Student: The target is the bacterial small ribosomal subunit protein uS5: MGEHSVTSQNNDRSDNETPLQPAVSGVERTLDESAQELVEQVVAVNRSSKVVKGGRNFSFSALVVVGDKHGRVGMGFGKANEVADAIRKGGEQARRSLIKVPMFKSTVTHLVNYTFRGSKVMVRPASEGTGLIAGGGMRAVLELAGIKDVLAKSLGSKNAVNVVKATFEALKDLRTKKEILAKRGICAL

The starting design is a 67-residue minibinder: DDEENELVKFMAILEYGDYPAVMTETVLAKDEEEEEKEFLKSVEKVKDYLFKKSGLPVRIILEKYRQ

This is the structural model for those sequences.
Amino acid sequence: MGEHSVTSQNNDRSDNETPLQPAVSGVERTLDESAQELVEQVVAVNRSSKVVKGGRNFSFSALVVVGDKHGRVGMGFGKANEVADAIRKGGEQARRSLIKVPMFKSTVTHLVNYTFRGSKVMVRPASEGTGLIAGGGMRAVLELAGIKDVLAKSLGSKNAVNVVKATFEALKDLRTKKEILAKRGICAL
Amino acid sequence: DDEENELVKFMAILEYGDYPAVMTETVLAKDEEEEEKEFLKSVEKVKDYLFKKSGLPVRIILEKYRQ
């Protein structure tokens, strides 16, 4: 009986500020509800060299996080023989993997844990004014997502790639199911 | 134990803007001296890239670990 999701899900007029860059800067807000103002952050680069007959092969991998500080964040992991190419590939992948993070005002909606390859992260809501309390790579993901008040810890491996991946996956596990259930979330699983 | 059979991890922290980027490489201890030179060259390439992209000066902090 009755269900009906109404339209008019209005967007948040988020004035996400991007880091100023020499190329193009200046933020136009509200006009770009499609989150055009993506900030790109290189979080980690790993160089691997293999000694082969005839010389050495270099491989770079780059972990890049992008976000609009308006609830959208993505991460990418690029590999290439040149560092600039690895970073570019990582950024492209990050843009393809953008997710929308369910947020409650300036924090996350609920506590989540996630483990990836020995890196366990915990992300939990925090009251307004607490600030973003998180270690390096976790901080990049959370800040670019636009989360301003949050408590996050990482346990186990401090590998930046694993920590960032675990954080990103934890944010993907944040759902608005509670909102859906509060409306009408019948088909439980 | 001796470092001849161990791994050495190079780490460079490239500070610019609000976040550092972290660059790493792990090599055999016997290759440490040669590989460190190559690692530092790669760090400079990343530094140049970050400067071009951000316009911000990049500060480098280098560390080594035995694993």
């Amino acid at each position: 009986m009755g269900e009906h999701s109404v339209t008019s899900q209005n967007n948040d007029r988020s004035d996400n500020e991007t880091p100023l860059q020499p190329a193009v800067s200046g933020v136009e807000r509200t006009l770009d509800e499609s989150a055009q103002e993506l900030v790109e952050q290189v979080v980690a680069v790993n160089r691997s060299s293999k000694v082969v007959k005839g010389g050495r092969n270099f491989s770079f991998s780059a972990l890049v996080v992008v976000g609009d500080k308006h609830g959208r964040v993505g991460m990418g992991f690029g590999k290439a023989n040149e560092v600039a190419d690895a970073i570019r590939k990582g950024g492209e992948q990050a843009r393809r993997s953008l997710i929308k993070v369910p947020m409650f005002k300036s924090t996350v909606t609920h506590l989540v844990n996630y483990t990836f390859r020995g890196s366990k992260v915990m992300v939990r809501p925090a009251s307004e004014g607490t600030g973003l309390i998180a270690g390096g790579g976790m901080r990049a993901v959370l800040e670019l997502a636009g989360i301003k008040d949050v408590l996050a810890k990482s346990l186990g491996s401090k590998n930046a790639v694993n920590v960032v991946k675990a954080t990103f996956e934890a944010l993907k596990d944040l759902r608005t199911k509670k909102e859906i259930l509060a409306k009408r979330g019948i088909c439980a699983l | 134990d001796d470092e001849e059979n161990e791994l050495v991890k190079f780490m460079a922290i490239l500070e610019y803007g609000d976040y550092p980027a972290v660059m790493t490489e792990t090599v055999l201890a016997k290759d440490e001296e040669e590989e460190e030179k190559e690692f530092l060259k790669s760090v400079e390439k990343v530094k140049d890239y970050l400067f071009k992209k951000s316009g911000l000066p990049v500060r480098i902090i280098l560390e080594k670990y035995r694993q």

Tutor: All the structures and binding changes we discuss are computed predictions, not laboratory measurements.

Student: The first trial puts lysine in place of the binder's Tyr19. What happens to binding?

Tutor: Predicted binding increases greatly, so this variant becomes the incumbent, the best design so far and the basis for the next replacement. Tyr19, on the binder's second strand, makes a backbone hydrogen bond with target Gln41 and rests against that residue, Arg139 and Ala140. Lys19 keeps only the packing against Gln41 and sits near the target's Lys69, a like charge. These contacts don't explain the gain.

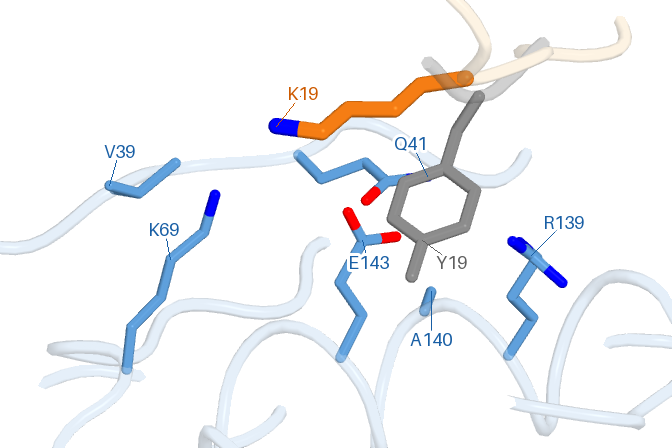
Lysine (orange) in place of binder Tyr19 (gray), with target residues including Gln41, Lys69, Arg139 and Ala140 in blue. Each close-up shows one of several predicted models, with close polar atoms joined by dashes; some don't hold up in repeat predictions, and the text doesn't count them.

Student: I need a binder at least as good as the incumbent. Does tryptophan in place of Glu25 clear that bar?

Tutor: No, it is predicted to fall far short. Glu25, also on the second strand, lies against target Arg47 and forms a salt bridge with it. Tryptophan still touches Arg47 and reaches target Phe60, but the bridge is gone, and binder Ser42 loses its own contact with Phe60. The charge pairing is probably worth more here than added aromatic surface.

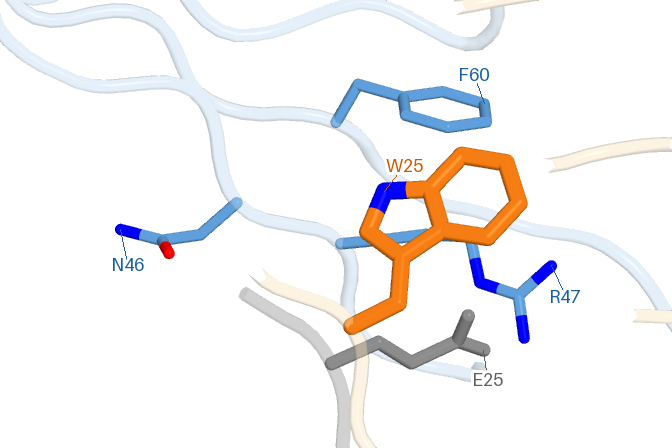
Tryptophan in place of binder Glu25, with target Asn46, Arg47 and Phe60.

Student: Does isoleucine in place of the binder's Val22 raise, lower or preserve binding?

Tutor: It lowers predicted binding, so valine stays. With either residue, the backbone hydrogen-bonds to the backbone of target Val43 and Val45, as neighboring strands do in a sheet. Those bonds are unchanged, leaving no clear reason for the decline.

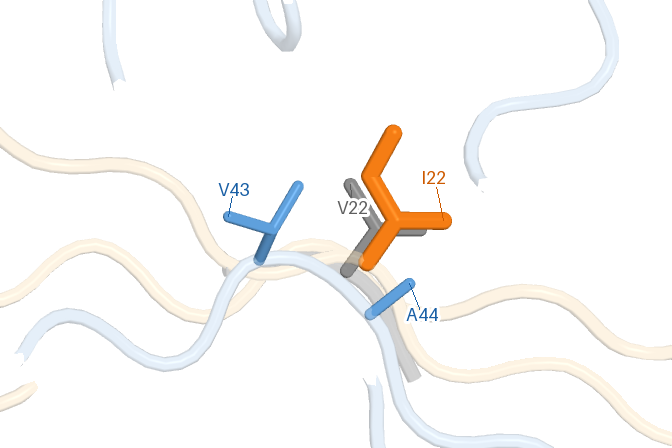
Isoleucine in place of binder Val22, with target Val43 and Ala44.

Student: With leucine in place of Glu35, should we expect the binder to improve?

Tutor: Yes, improvement is expected, and Leu35 joins Lys19 in the incumbent. Glu35, on the binder's helix, forms a salt bridge with target Arg47. Leucine trades that for packing against target Phe58 and a backbone hydrogen bond with Arg47. Elsewhere, binder Met23 meets target Phe60, and binder Glu38 gains a backbone hydrogen bond with Arg47. A nonpolar side chain plausibly suits the aromatic ring of Phe58, though the neighboring adjustments may contribute.

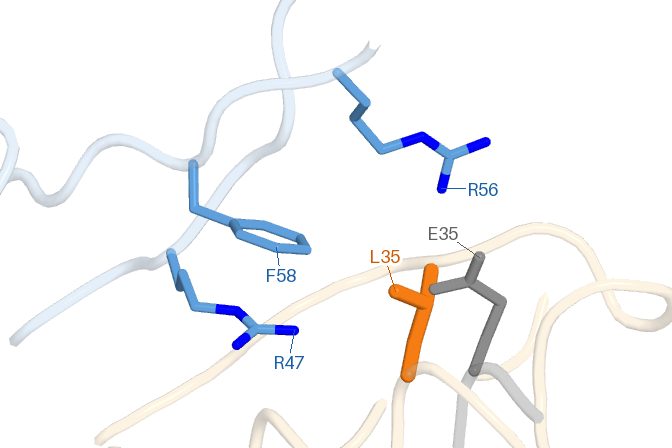
Leucine in place of binder Glu35, with target Arg47, Arg56 and Phe58.

Student: Suppose the binder has aspartate in place of Ser42. How does binding respond?

Tutor: It is predicted to drop sharply. From the helix, Ser42 hydrogen-bonds to target Arg47 and nestles against target Phe60. The aspartate variant cannot be placed reliably on the target, so its contacts are unknown. An acid near arginine may look attractive, but burying a charge beside a phenyl ring could cost more than the pairing returns.

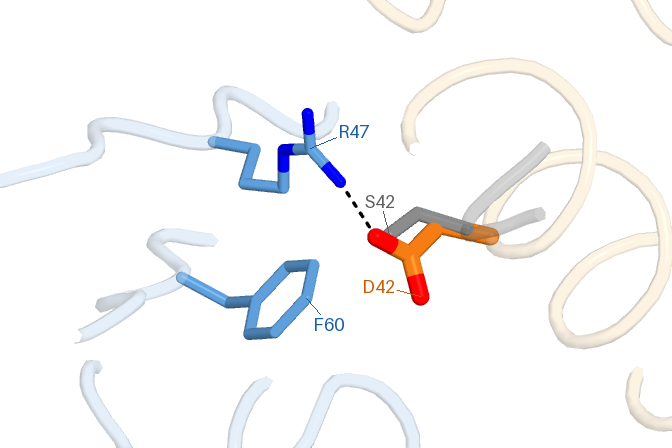
Aspartate in place of binder Ser42, with target Arg47 and Phe60.

Student: Is a binder with proline in place of Leu56 at least as good as the incumbent?

Tutor: No, it is predicted to be far worse. Leu56 sits in a loop with no lasting target contact, and the proline variant has no dependable bound arrangement. Lost contacts can't account for this. Proline restricts the backbone and lacks an amide hydrogen, so it may disturb the binder's own fold.

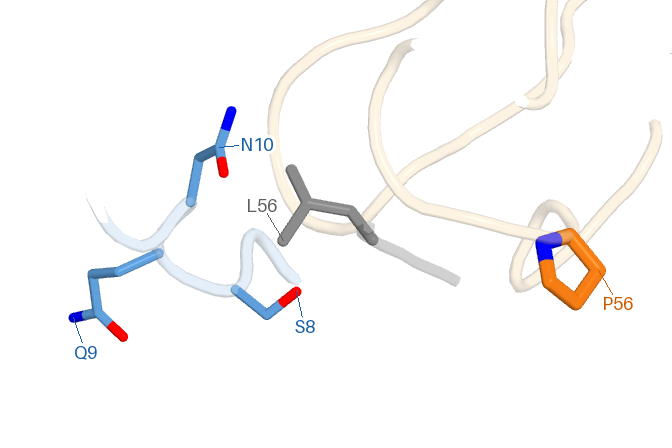
Proline in place of binder Leu56, with the designs overlaid and target Ser8, Gln9 and Asn10 drawn.

Student: Is binding raised, lowered or preserved by methionine in place of the binder's Ala21?

Tutor: Lowered greatly, in the prediction. Ala21, on the second strand, tucks its methyl group against target Val42. With methionine, the binder's position becomes uncertain. The likely reading is that a long side chain doesn't fit where the two strands come together.

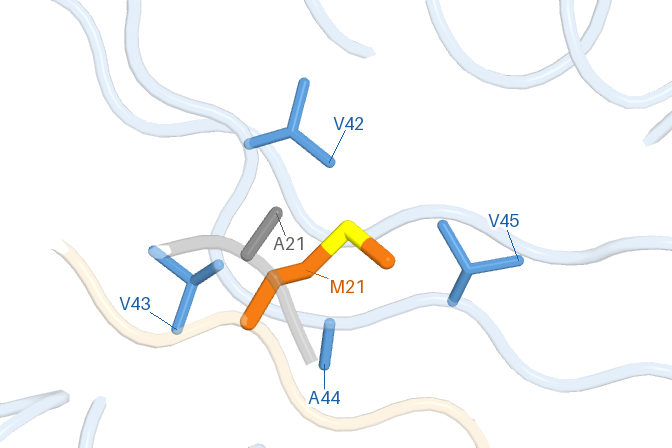
Methionine in place of binder Ala21, with target Val42, Val43, Ala44 and Val45.

Student: Would arginine in place of Glu25 improve the binder?

Tutor: No, expect a steep decline. The salt bridge with target Arg47 disappears, and the binder adopts a different pose, with Arg25 against target Thr115. Reversing the charge presumably turns attraction to Arg47 into repulsion. As with tryptophan, removing the acid is costly.

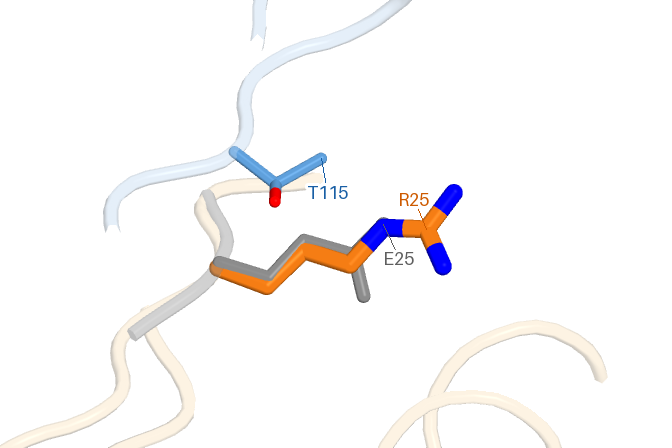
Arginine in place of binder Glu25, with the designs overlaid and target Thr115 drawn.

Student: What happens to binding with leucine in place of the binder's Val46?

Tutor: Computed binding rises by a wide margin, and Leu46 is carried forward in the incumbent. From the helix, valine touches target Val83, while leucine reaches both Val83 and Val45. Its extra length seems to fill the nonpolar space between the target's helix and strand. Meanwhile, binder Ala21, Met23 and Glu38 lose their respective contacts with target Val42, Phe60 and Arg47, so a better design need not keep every contact.

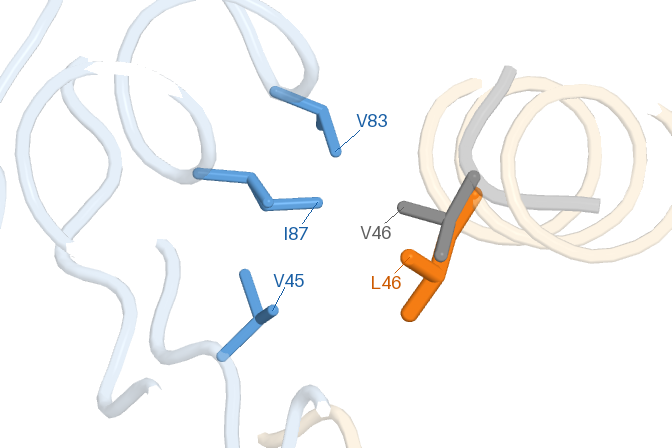
Leucine in place of binder Val46, with target Val45, Val83 and Ile87.

Student: Does a binder with threonine in place of Ile13 measure up to the incumbent?

Tutor: Yes, it is predicted to roughly match it, though the incumbent stays. Position 13 is on the binder's first strand, and neither residue consistently touches the target, which may be why a smaller, more polar side chain is tolerated.

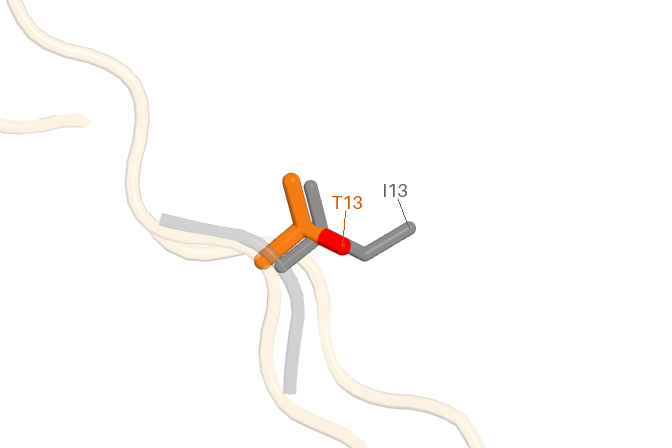
Threonine in place of binder Ile13, with no target residue near enough to draw.

Student: Does threonine in place of the binder's Met23 strengthen binding, weaken it or leave it alone?

Tutor: It greatly weakens modelled binding. Met23, on the second strand, lies against target Val45. The threonine variant sits differently, with Thr23 only grazing target Asn113. A short, polar side chain probably cannot cover Val45 as the long, nonpolar methionine does.

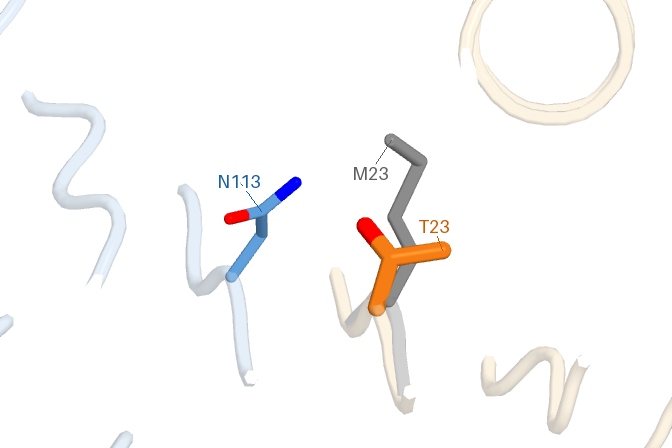
Threonine in place of binder Met23, with the designs overlaid and target Asn113 drawn.

Student: Should we expect a better binder with arginine in place of Leu46?

Tutor: No, expect a much worse one. Leu46 contacts target Val45 and Val83, whereas the arginine variant yields no trustworthy placement. Taken with the step from valine to leucine, this suggests that reach helps when the side chain is nonpolar and fits. The target's valines offer nothing to offset a buried charge.

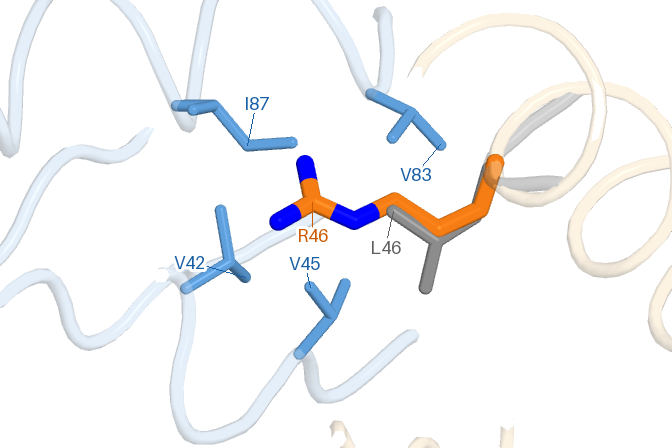
Arginine in place of binder Leu46, with the designs overlaid and target Val42, Val45, Val83 and Ile87 drawn.

Student: Say we put valine in place of the binder's Tyr49. What does binding do?

Tutor: It is predicted to stay about level, and the incumbent keeps tyrosine. Tyr49, on the helix, hydrogen-bonds to target Glu40 and leans on target Ile87. Valine loses the hydrogen bond but touches both Ile87 and Ala84 of the target, while binder Met23 regains contact with target Phe60. The losses and gains may simply cancel.

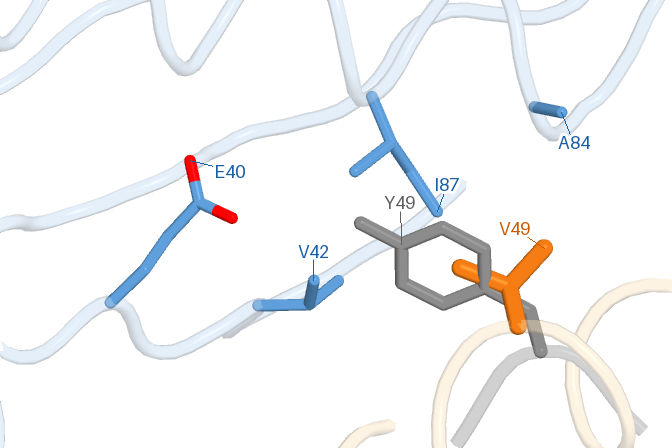
Valine in place of binder Tyr49, with target Glu40, Val42, Ala84 and Ile87.

Student: Now that the binder carries Leu35 and Leu46, does isoleucine in place of Val22 do at least as well as the incumbent?

Tutor: Yes, the prediction is about even, so valine is retained. Both residues again make the backbone hydrogen bonds with target Val43 and Val45. The same replacement hurts in the earlier design, so its effect may depend on the surrounding sequence, although these contacts don't show how.

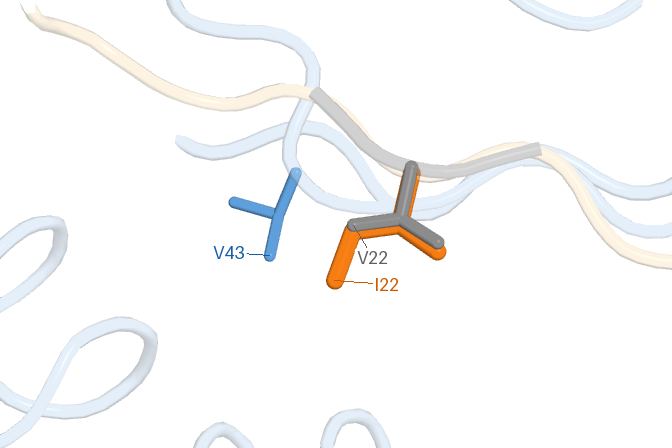
Isoleucine in place of binder Val22, with target Val43.

Student: And in this incumbent, does arginine in place of Glu25 raise, lower or preserve binding?

Tutor: It again lowers predicted binding severely. Glu25's packing and salt bridge with target Arg47 are lost, and Arg25 ends up against target Thr115 in an altered pose. The added packing from binder Leu46 apparently cannot make up for the charge reversal.

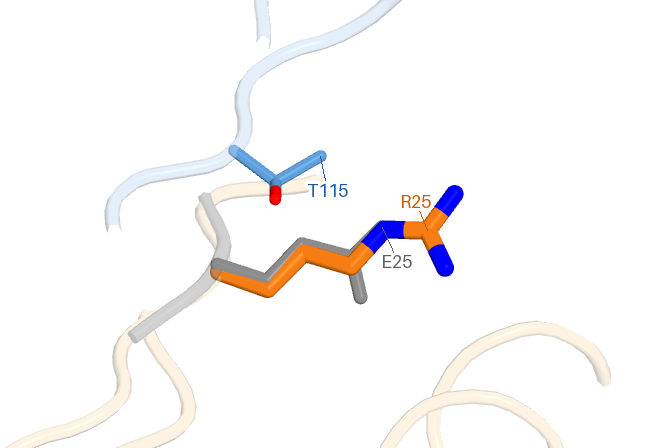
Arginine in place of binder Glu25, shown in an overlay of the designs with target Thr115.

Student: Which design is best overall?

Tutor: The one carrying Lys19, Leu35 and Leu46, which has a confidently modelled interface and is predicted to bind far better than the start: DDEENELVKFMAILEYGDKPAVMTETVLAKDEEELEKEFLKSVEKLKDYLFKKSGLPVRIILEKYRQ

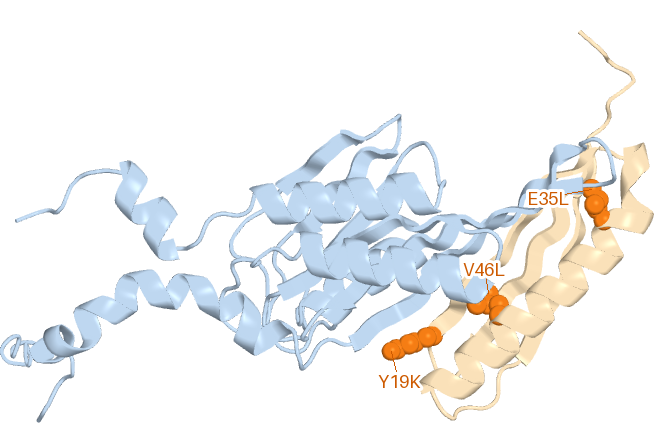
The whole final complex, with the target pale blue, the binder pale orange and the side chains that differ from the start as orange spheres.

Student: What does this target want from a binder?

Tutor: The predictions favor a paired strand backed by nonpolar packing. Binder Val22 and Thr24 supply backbone hydrogen bonds along target Val43, Val45 and Arg47. Binder Met23 and Leu46 cover target Val45, with Leu46 also reaching Val83, and both positions appear to need nonpolar side chains with enough reach. Binder Leu35 meets target Phe58, and binder Leu50, which no trial varies, meets target Val42.

Around that core, they favor an acid at binder position 25 facing target Arg47, a small residue at 21, and a small, uncharged one at 42 beside target Phe60. Lysine is preferred to tyrosine at binder position 19 for unclear reasons, while 13 tolerates threonine and 49 tolerates valine. They disfavor removing the acid at 25, adding bulk at 21, putting a short polar residue at 23, and introducing aspartate at 42, arginine at 46 or proline in the loop at 56.